The starting design is a 68-residue helical minibinder set against a DUF1828 domain-containing protein. All structures and binding effects described here are computed, not measured.

Target sequence: MAQDIERQFQEKVCRKIYLKTEGIHRFRVFTPFSFEDGDNLGIILRRENSHWILTDEGHTFMHLSYDMDEHDLQRGTRARIISNVVSMYGVEERAGELVLKIEDDNFGDALYSFVQALLKITDVSYLSRERVRSTFMEDLRHFLGRCWRPDAR

Starting binder: MSKEEIREEVERLKKESIEAFRRGDTAKAYEKWREIRELLAENGLEKEILKAGRSLYKAFKEIRKENQ

In silico complex, binder last:
């Protein structure tokens, strides 16, 4: 029944989101989400002045710098896409660090926004790598476009 | 600080970051990564952050492989 299904969702998802203390007013946030290569998202919850923030402490940028070749990282278009994703989710970029200020103790909403931003940024990195390996991925993209045709159109 | 002094300090911080990561002190490892980014940004060397990040991530990934 729907109530049992909902319980399973809560058990399988919510229990994989937890905190581990790493210092005074500093917690590592664990989630079931990862980058495409299986590396975990780097998420820290800590105090900054009079408020809480979520930050990756530069891990996403560090991961991107390794996964992408140097030429791809220097392209202005990709920097613009990353900037647009960051702005969309209210995330601030500080010298390679991504930060989201938590407003009104809305920790859950902030976490979901932050995770979405990190994942979308890594999607840009993945697509860039696939452009270099283009023929197989063009065939796959064409196939998937057939399978994911909008229903209501 | 001179450019040469900045480069030397970055290398020192990178070694400290890697040592911290190897002993499992990930908070310290990323604290050192923050110090590198702040030092480079304060001195207008933001493009060097890319090189430092790539170097650190490569080292961290090798450490994870050794521990498995």
């Amino acid at each position: 029944m729907a109530q049992d299904i909902e319980r399973q969702f809560q058990e399988k998802v919510c229990r994989k989101i937890y905190l581990k203390t790493e210092g005074i007013h500093r917690f590592r946030v664990f989630t079931p989400f990862s980058f495409e290569d299986g590396d975990n998202l780097g998420i820290i919850l800590r105090r900054e002045n009079s408020h809480w923030i979520l930050t990756d402490e530069g891990h996403t940028f560090m991961h991107l710098s390794y996964d992408m070749d140097e030429h791809d990282l220097q392209r202005g278009t990709r920097a613009r896409i990353i900037s647009n994703v960051v702005s969309m989710y209210g995330v601030e970029e500080r010298a390679g660090e991504l930060v989201l200020k938590i407003e009104d103790d809305n920790f859950g909403d902030a976490l979901y926004s932050f995770v979405q931003a990190l994942l979308k940024i890594t999607d840009v990195s993945y697509l860039s790598r696939e452009r270099v390996r283009s023929t197989f991925m063009e065939d796959l993209r064409h196939f998937l476009g057939r399978c994911w045709r909008p229903d209501a159109r | 600080m001179s450019k040469e002094e900045i480069r030397e300090e970055v290398e020192r911080l990178k070694k400290e970051s890697i040592e911290a990561f190897r002993r499992g002190d990930t908070a310290k490892a990323y604290e050192k990564w923050r110090e590198i980014r702040e030092l480079l940004a304060e001195n207008g060397l933001e493009k060097e952050i890319l090189k430092a990040g790539r170097s650190l991530y490569k080292a961290f990934k090798e450490i994870r492989k050794e521990n498995q």

The binder engages through its second and third helices. Its Tyr30, Trp33, Leu56, Tyr57 and Phe60 surround the target's Met62, while its Leu50, Arg54, Lys58 and Lys61 lie along the target's Ser65 to Leu73. At the edges, binder Arg37 pairs with target Glu97, and binder Tyr57 and Arg64 reach target Asp39. Each step mutates the binder and is compared with the best design so far, initially this one.

With G53S+R54F in place, the target is predicted to be engaged far worse, and no reliable pose emerges. Binder Gly53 grazes target Met62 and Ser65, and Arg54 hydrogen-bonds to the backbone of Ser65 and Met68. Serine may crowd the interface, and a phenyl ring cannot donate those bonds; either could be responsible.

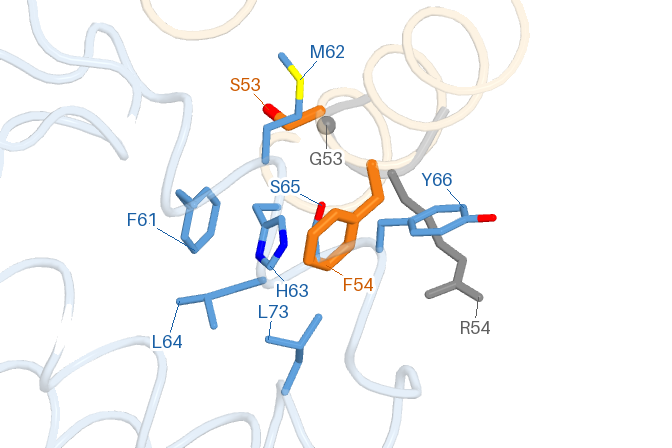
G53S+R54F laid onto the earlier pose near target Met62, Ser65 and Tyr66, with old side chains gray, new ones orange and target residues blue. These views use one predicted model apiece and draw its polar contacts as dashes; the description keeps to bonds found in a majority of the models.

The Y57F variant is predicted to bind worse, and its placement is uncertain. Binder Tyr57 rests against target His59, Met62, His63 and Tyr66 and hydrogen-bonds to Asp39. Only the hydroxyl is removed, suggesting that this bond helps locate the ring.

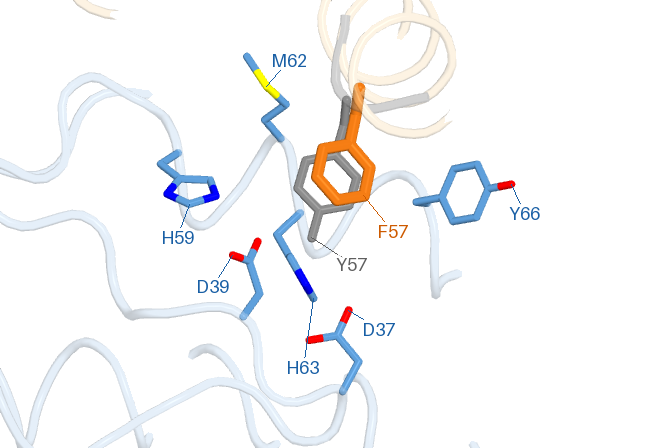
Y57F beside target Asp39, His59, Met62, His63 and Tyr66.

The computed consequence of Y57F+F60Y is weakened binding. Binder Phe57 keeps target Met62, His63 and Tyr66 but loses Asp39 and His59, and Trp33 stops packing against Gly58. The binder's new Tyr60 touches Met62 as phenylalanine did, so its hydroxyl apparently does not replace the missing one.

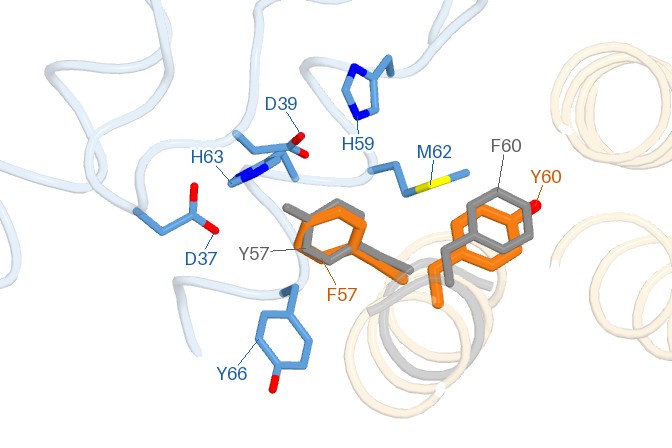
Y57F+F60Y with target Asp39, Met62, His63 and Tyr66.

With G53N in place, modelled engagement is far worse, with no dependable pose. This lone mutation adds a polar side chain where the binder's third helix passes target Met62 and Ser65. There is probably too little room for it.

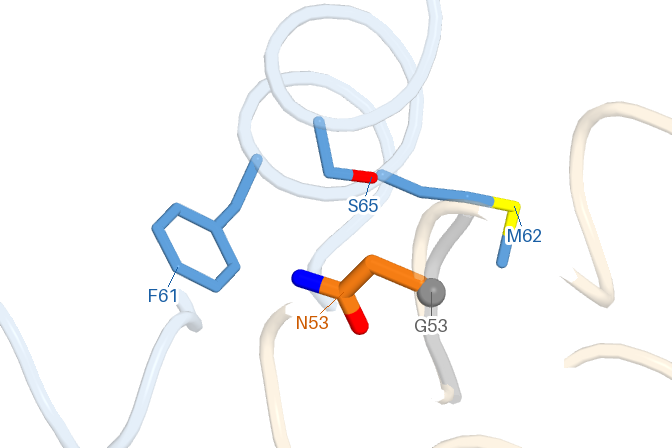
G53N laid onto the earlier pose beside target Phe61, Met62 and Ser65.

The W33L+G53L variant is expected to bind worse. Binder Trp33 hydrogen-bonds to the target's Gly58 backbone and covers Gly58 and Met62, whereas Leu33 merely brushes Glu57. Leu53 takes over the packing, but the binder shifts: Tyr30 leaves target His59, Arg37 loses its bond to Ala95, and Arg34 approaches the like charges of target Arg26 and Arg46. Moving bulk between the helices seems to spoil the fit.

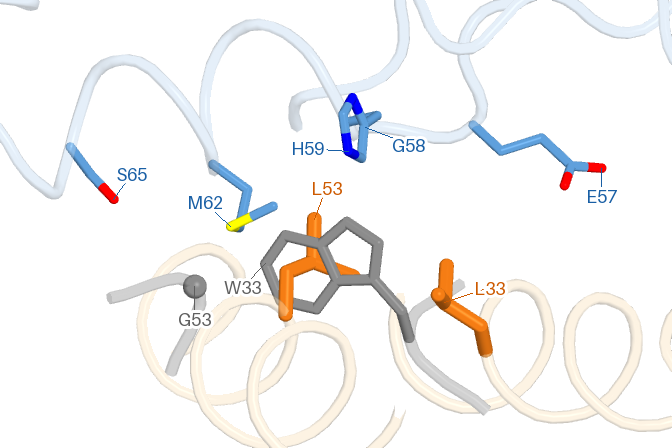
W33L+G53L near target Glu57, Gly58 and Met62.

The predicted consequence of Y57E+F60Y is greatly weakened binding, without a trustworthy pose. Since F60Y also accompanied the milder loss with Phe57, the binder's new glutamate is the likelier cause. It removes the ring and brings negative charge toward target Asp37 and Asp39.

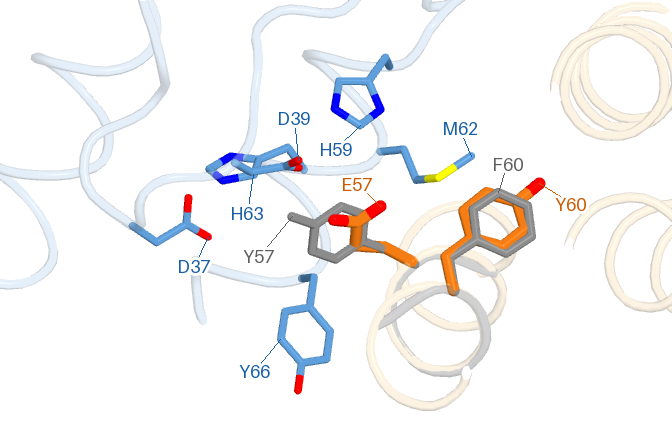
Y57E+F60Y laid onto the earlier pose near target Asp37, Asp39 and Met62.

With Y30F+K58L in place, the target is engaged worse in the prediction, and the pose is unresolved. Binder Tyr30 lies against target Glu57, His59 and Met62, with a hydrogen bond to His59 that the phenylalanine side chain cannot make. Binder Lys58, which leans on Tyr66, changes too, so the effects cannot be separated.

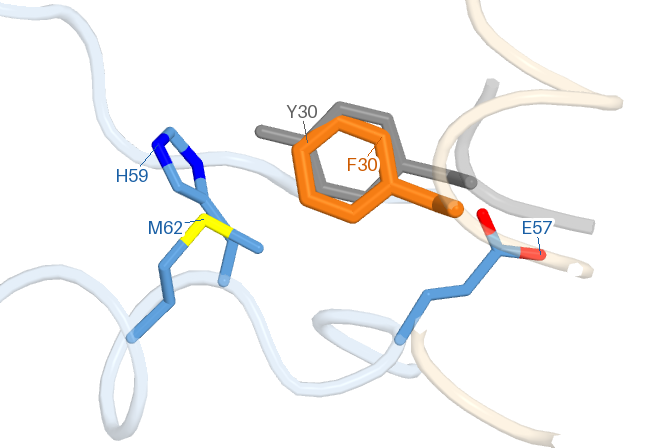
Y30F beside target Glu57, His59 and Met62.

The I49L variant is predicted to bind better and becomes the best design so far. Binder Ile49 only skims target Ala95, but Leu49 packs against Phe61. Binder Trp33 also gains Phe61, and Glu46 forms a salt bridge with target Arg78, although Leu50 leaves Ser65. Moving the side chain's branch outward plausibly lets it reach the aromatic ring.

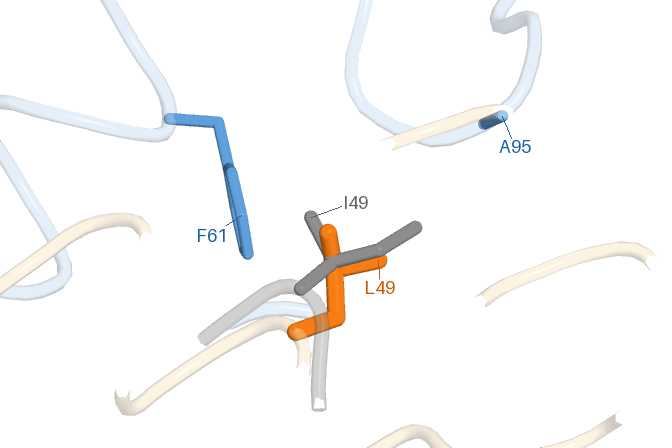
I49L with target Phe61 and Ala95.

The computed consequence of L50Y is preserved binding, and the mutation is not kept. Binder Leu50 now touches target Phe61 and Leu73; tyrosine keeps Phe61 and trades Leu73 for Arg78. The Glu46 salt bridge and the bond from binder Arg54's backbone to Ser65 disappear, so the ring seems to exchange contacts without net gain.

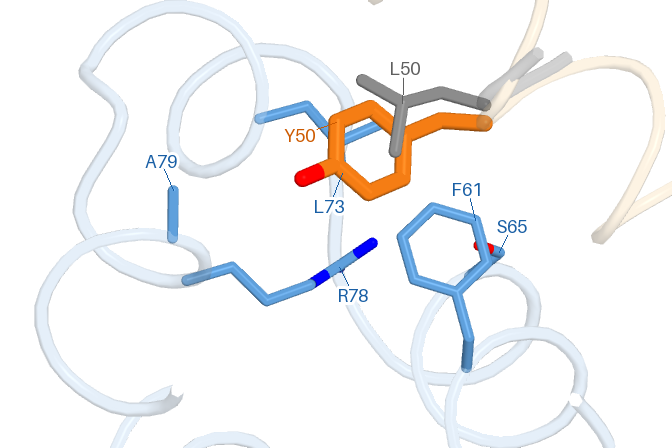
L50Y among target Phe61, Leu73 and Arg78.

With Y57P+K61Y in place, predicted engagement is far worse, and no convincing pose is found. In the best design so far, binder Tyr57 hydrogen-bonds to both target Asp37 and Asp39. Proline gives up those bonds and the ring, and may distort the helix. Any effect of replacing binder Lys61, which rests on target Tyr66, is obscured.

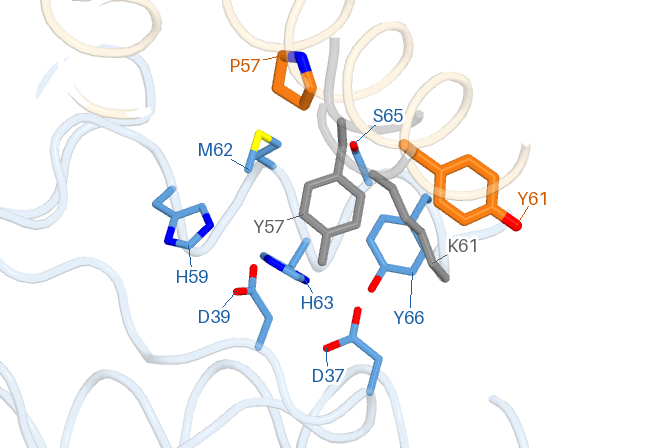
Y57P+K61Y laid onto the earlier pose near target Asp37, Asp39 and Tyr66.

The Y57D variant is expected to bind far worse. Binder Asp57 still touches target Met62 and Tyr66 but loses His59, His63 and both aspartates. Binder Tyr30 also loses its bond to His59, and Lys58 and Lys61 leave Tyr66. A short acid facing an acidic loop appears to unsettle its neighbours too.

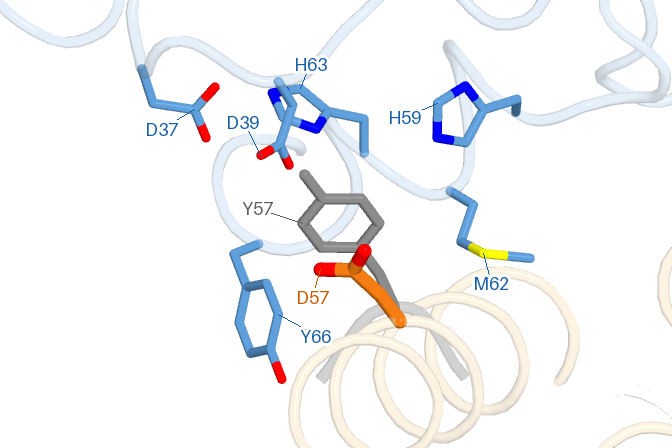
Y57D with target Asp37, Asp39, Met62 and Tyr66.

The modelled consequence of A41S+L50F is essentially unchanged binding, so neither mutation is carried forward. Binder Ser41 sits more firmly against target Ala95 than alanine did. Phe50 keeps Leu73 and exchanges Phe61 for Ser65 and Glu70, while binder Arg54's backbone bond to Ser65 is lost. Position 50 again appears to tolerate a ring.

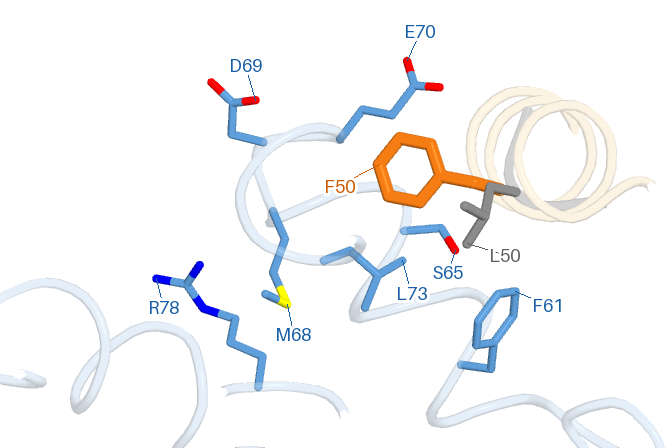
L50F near target Phe61, Ser65, Glu70 and Leu73.

With R37E in place, the target is predicted to be engaged far worse, with no settled pose. Binder Arg37 hydrogen-bonds to the backbone of target Glu57 and Ala95, lies on Gly96 and pairs with Glu97. Glutamate cannot donate those bonds and probably turns the attraction to Glu97 into repulsion.

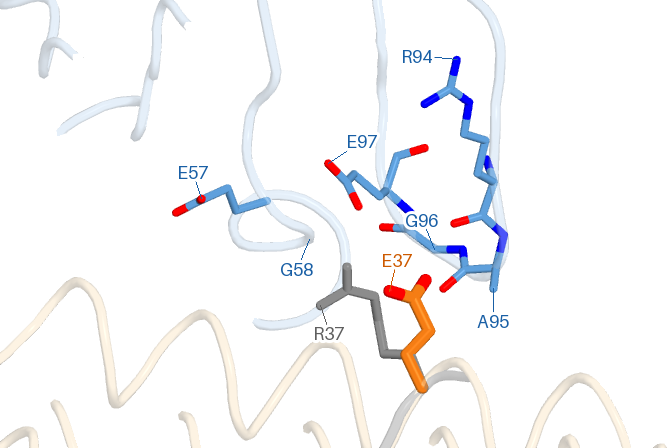
R37E laid onto the earlier pose near target Glu57, Ala95, Gly96 and Glu97.

The E46R+L56S variant is computed to bind far worse. The binder's new Arg46 gives up the salt bridge to target Arg78 and scarcely reaches Gln74. Ser56 still touches Met62 but offers less nonpolar surface, and binder Tyr30 and Lys61 lose Met62 and Tyr66 respectively. L50Y shed the same bridge without evident cost, so like-charge repulsion or thinner cover of Met62 may matter more.

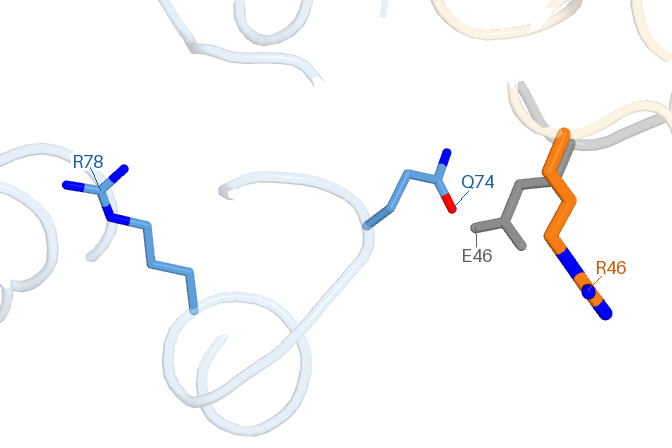
E46R with target Gln74 and Arg78.

The predicted consequence of K47L+R54K is strengthened binding, and this variant, which retains I49L, becomes the best design so far. Binder Lys47 had no lasting contact, whereas Leu47 packs against target Glu70 and Leu73. Lys54 keeps the hydrogen bonds to the Ser65 and Met68 backbone and adds Tyr66's, as suits a positive group at a helix's carbonyl end. Binder Glu46 moves from Arg78 to Leu73, Leu50 trades Phe61 for Ser65 and Met68, and Lys61 leaves Tyr66. Either mutation, or both, could supply the gain.

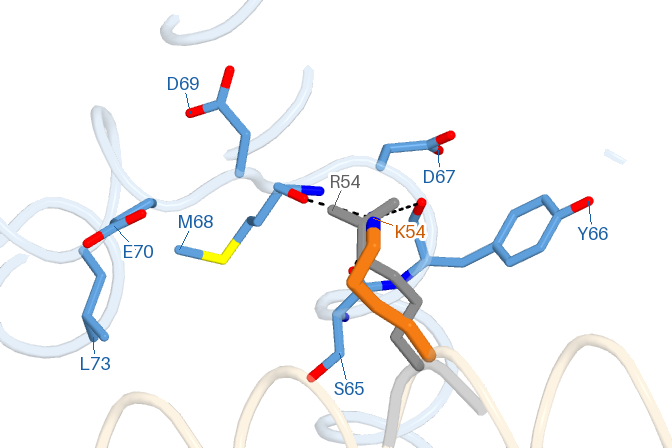
R54K near target Ser65, Tyr66 and Met68.

With F21Y+K51R in place, the target is predicted to be engaged about as well as by the best design so far, which stands. Binder position 21, in the first helix, makes no steady target contact with either ring. Arg51 gains a salt bridge to target Glu70 that lysine lacked, but exposure to water may limit its value.

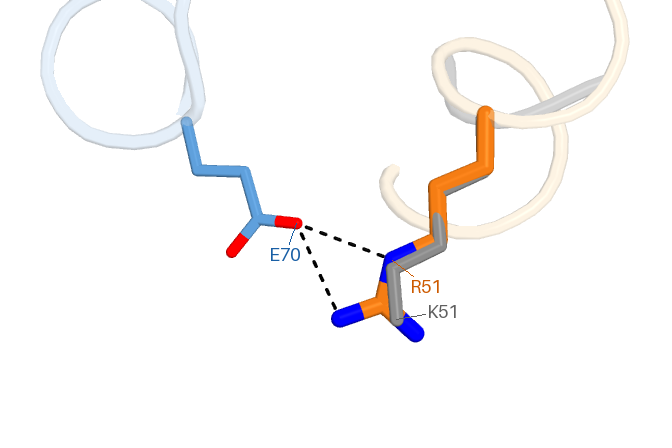
K51R beside target Glu70.

The best design overall carries K47L+I49L+R54K. It is predicted to bind far better than the starting design, and its modelled interface is confident.

Final binder: MSKEEIREEVERLKKESIEAFRRGDTAKAYEKWREIRELLAENGLELELLKAGKSLYKAFKEIRKENQ

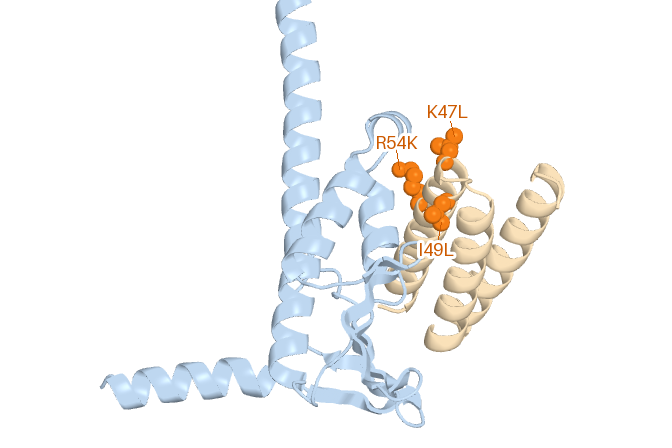
The final complex, with the target pale blue, the binder pale orange and side chains that differ from the start as orange spheres.

The predictions favor a binder that encloses target Met62 with aromatic and nonpolar side chains and fixes that core with hydrogen bonds. The clearest preferences are tyrosine at binder position 57, offering its ring to Met62, His63 and Tyr66 and its hydroxyl to Asp37 and Asp39, and arginine at 37, facing Glu97 and nearby backbone. Tyr30, Trp33 and Leu56 look worth keeping, though each was changed only alongside another mutation, and Phe60 completes the core.

Further along the interface, the models favor leucine at binder position 49 against target Phe61, and Leu47 together with Lys54, which respectively cover Leu73 and bond to the backbone from Ser65 to Met68. Position 50 accepts leucine or an aromatic ring. They disfavor acids at 37 or 57, losing the hydroxyl or ring at 57, and replacing Gly53. Peripheral salt bridges to target Glu70 or Arg78 appear to offer little predicted benefit.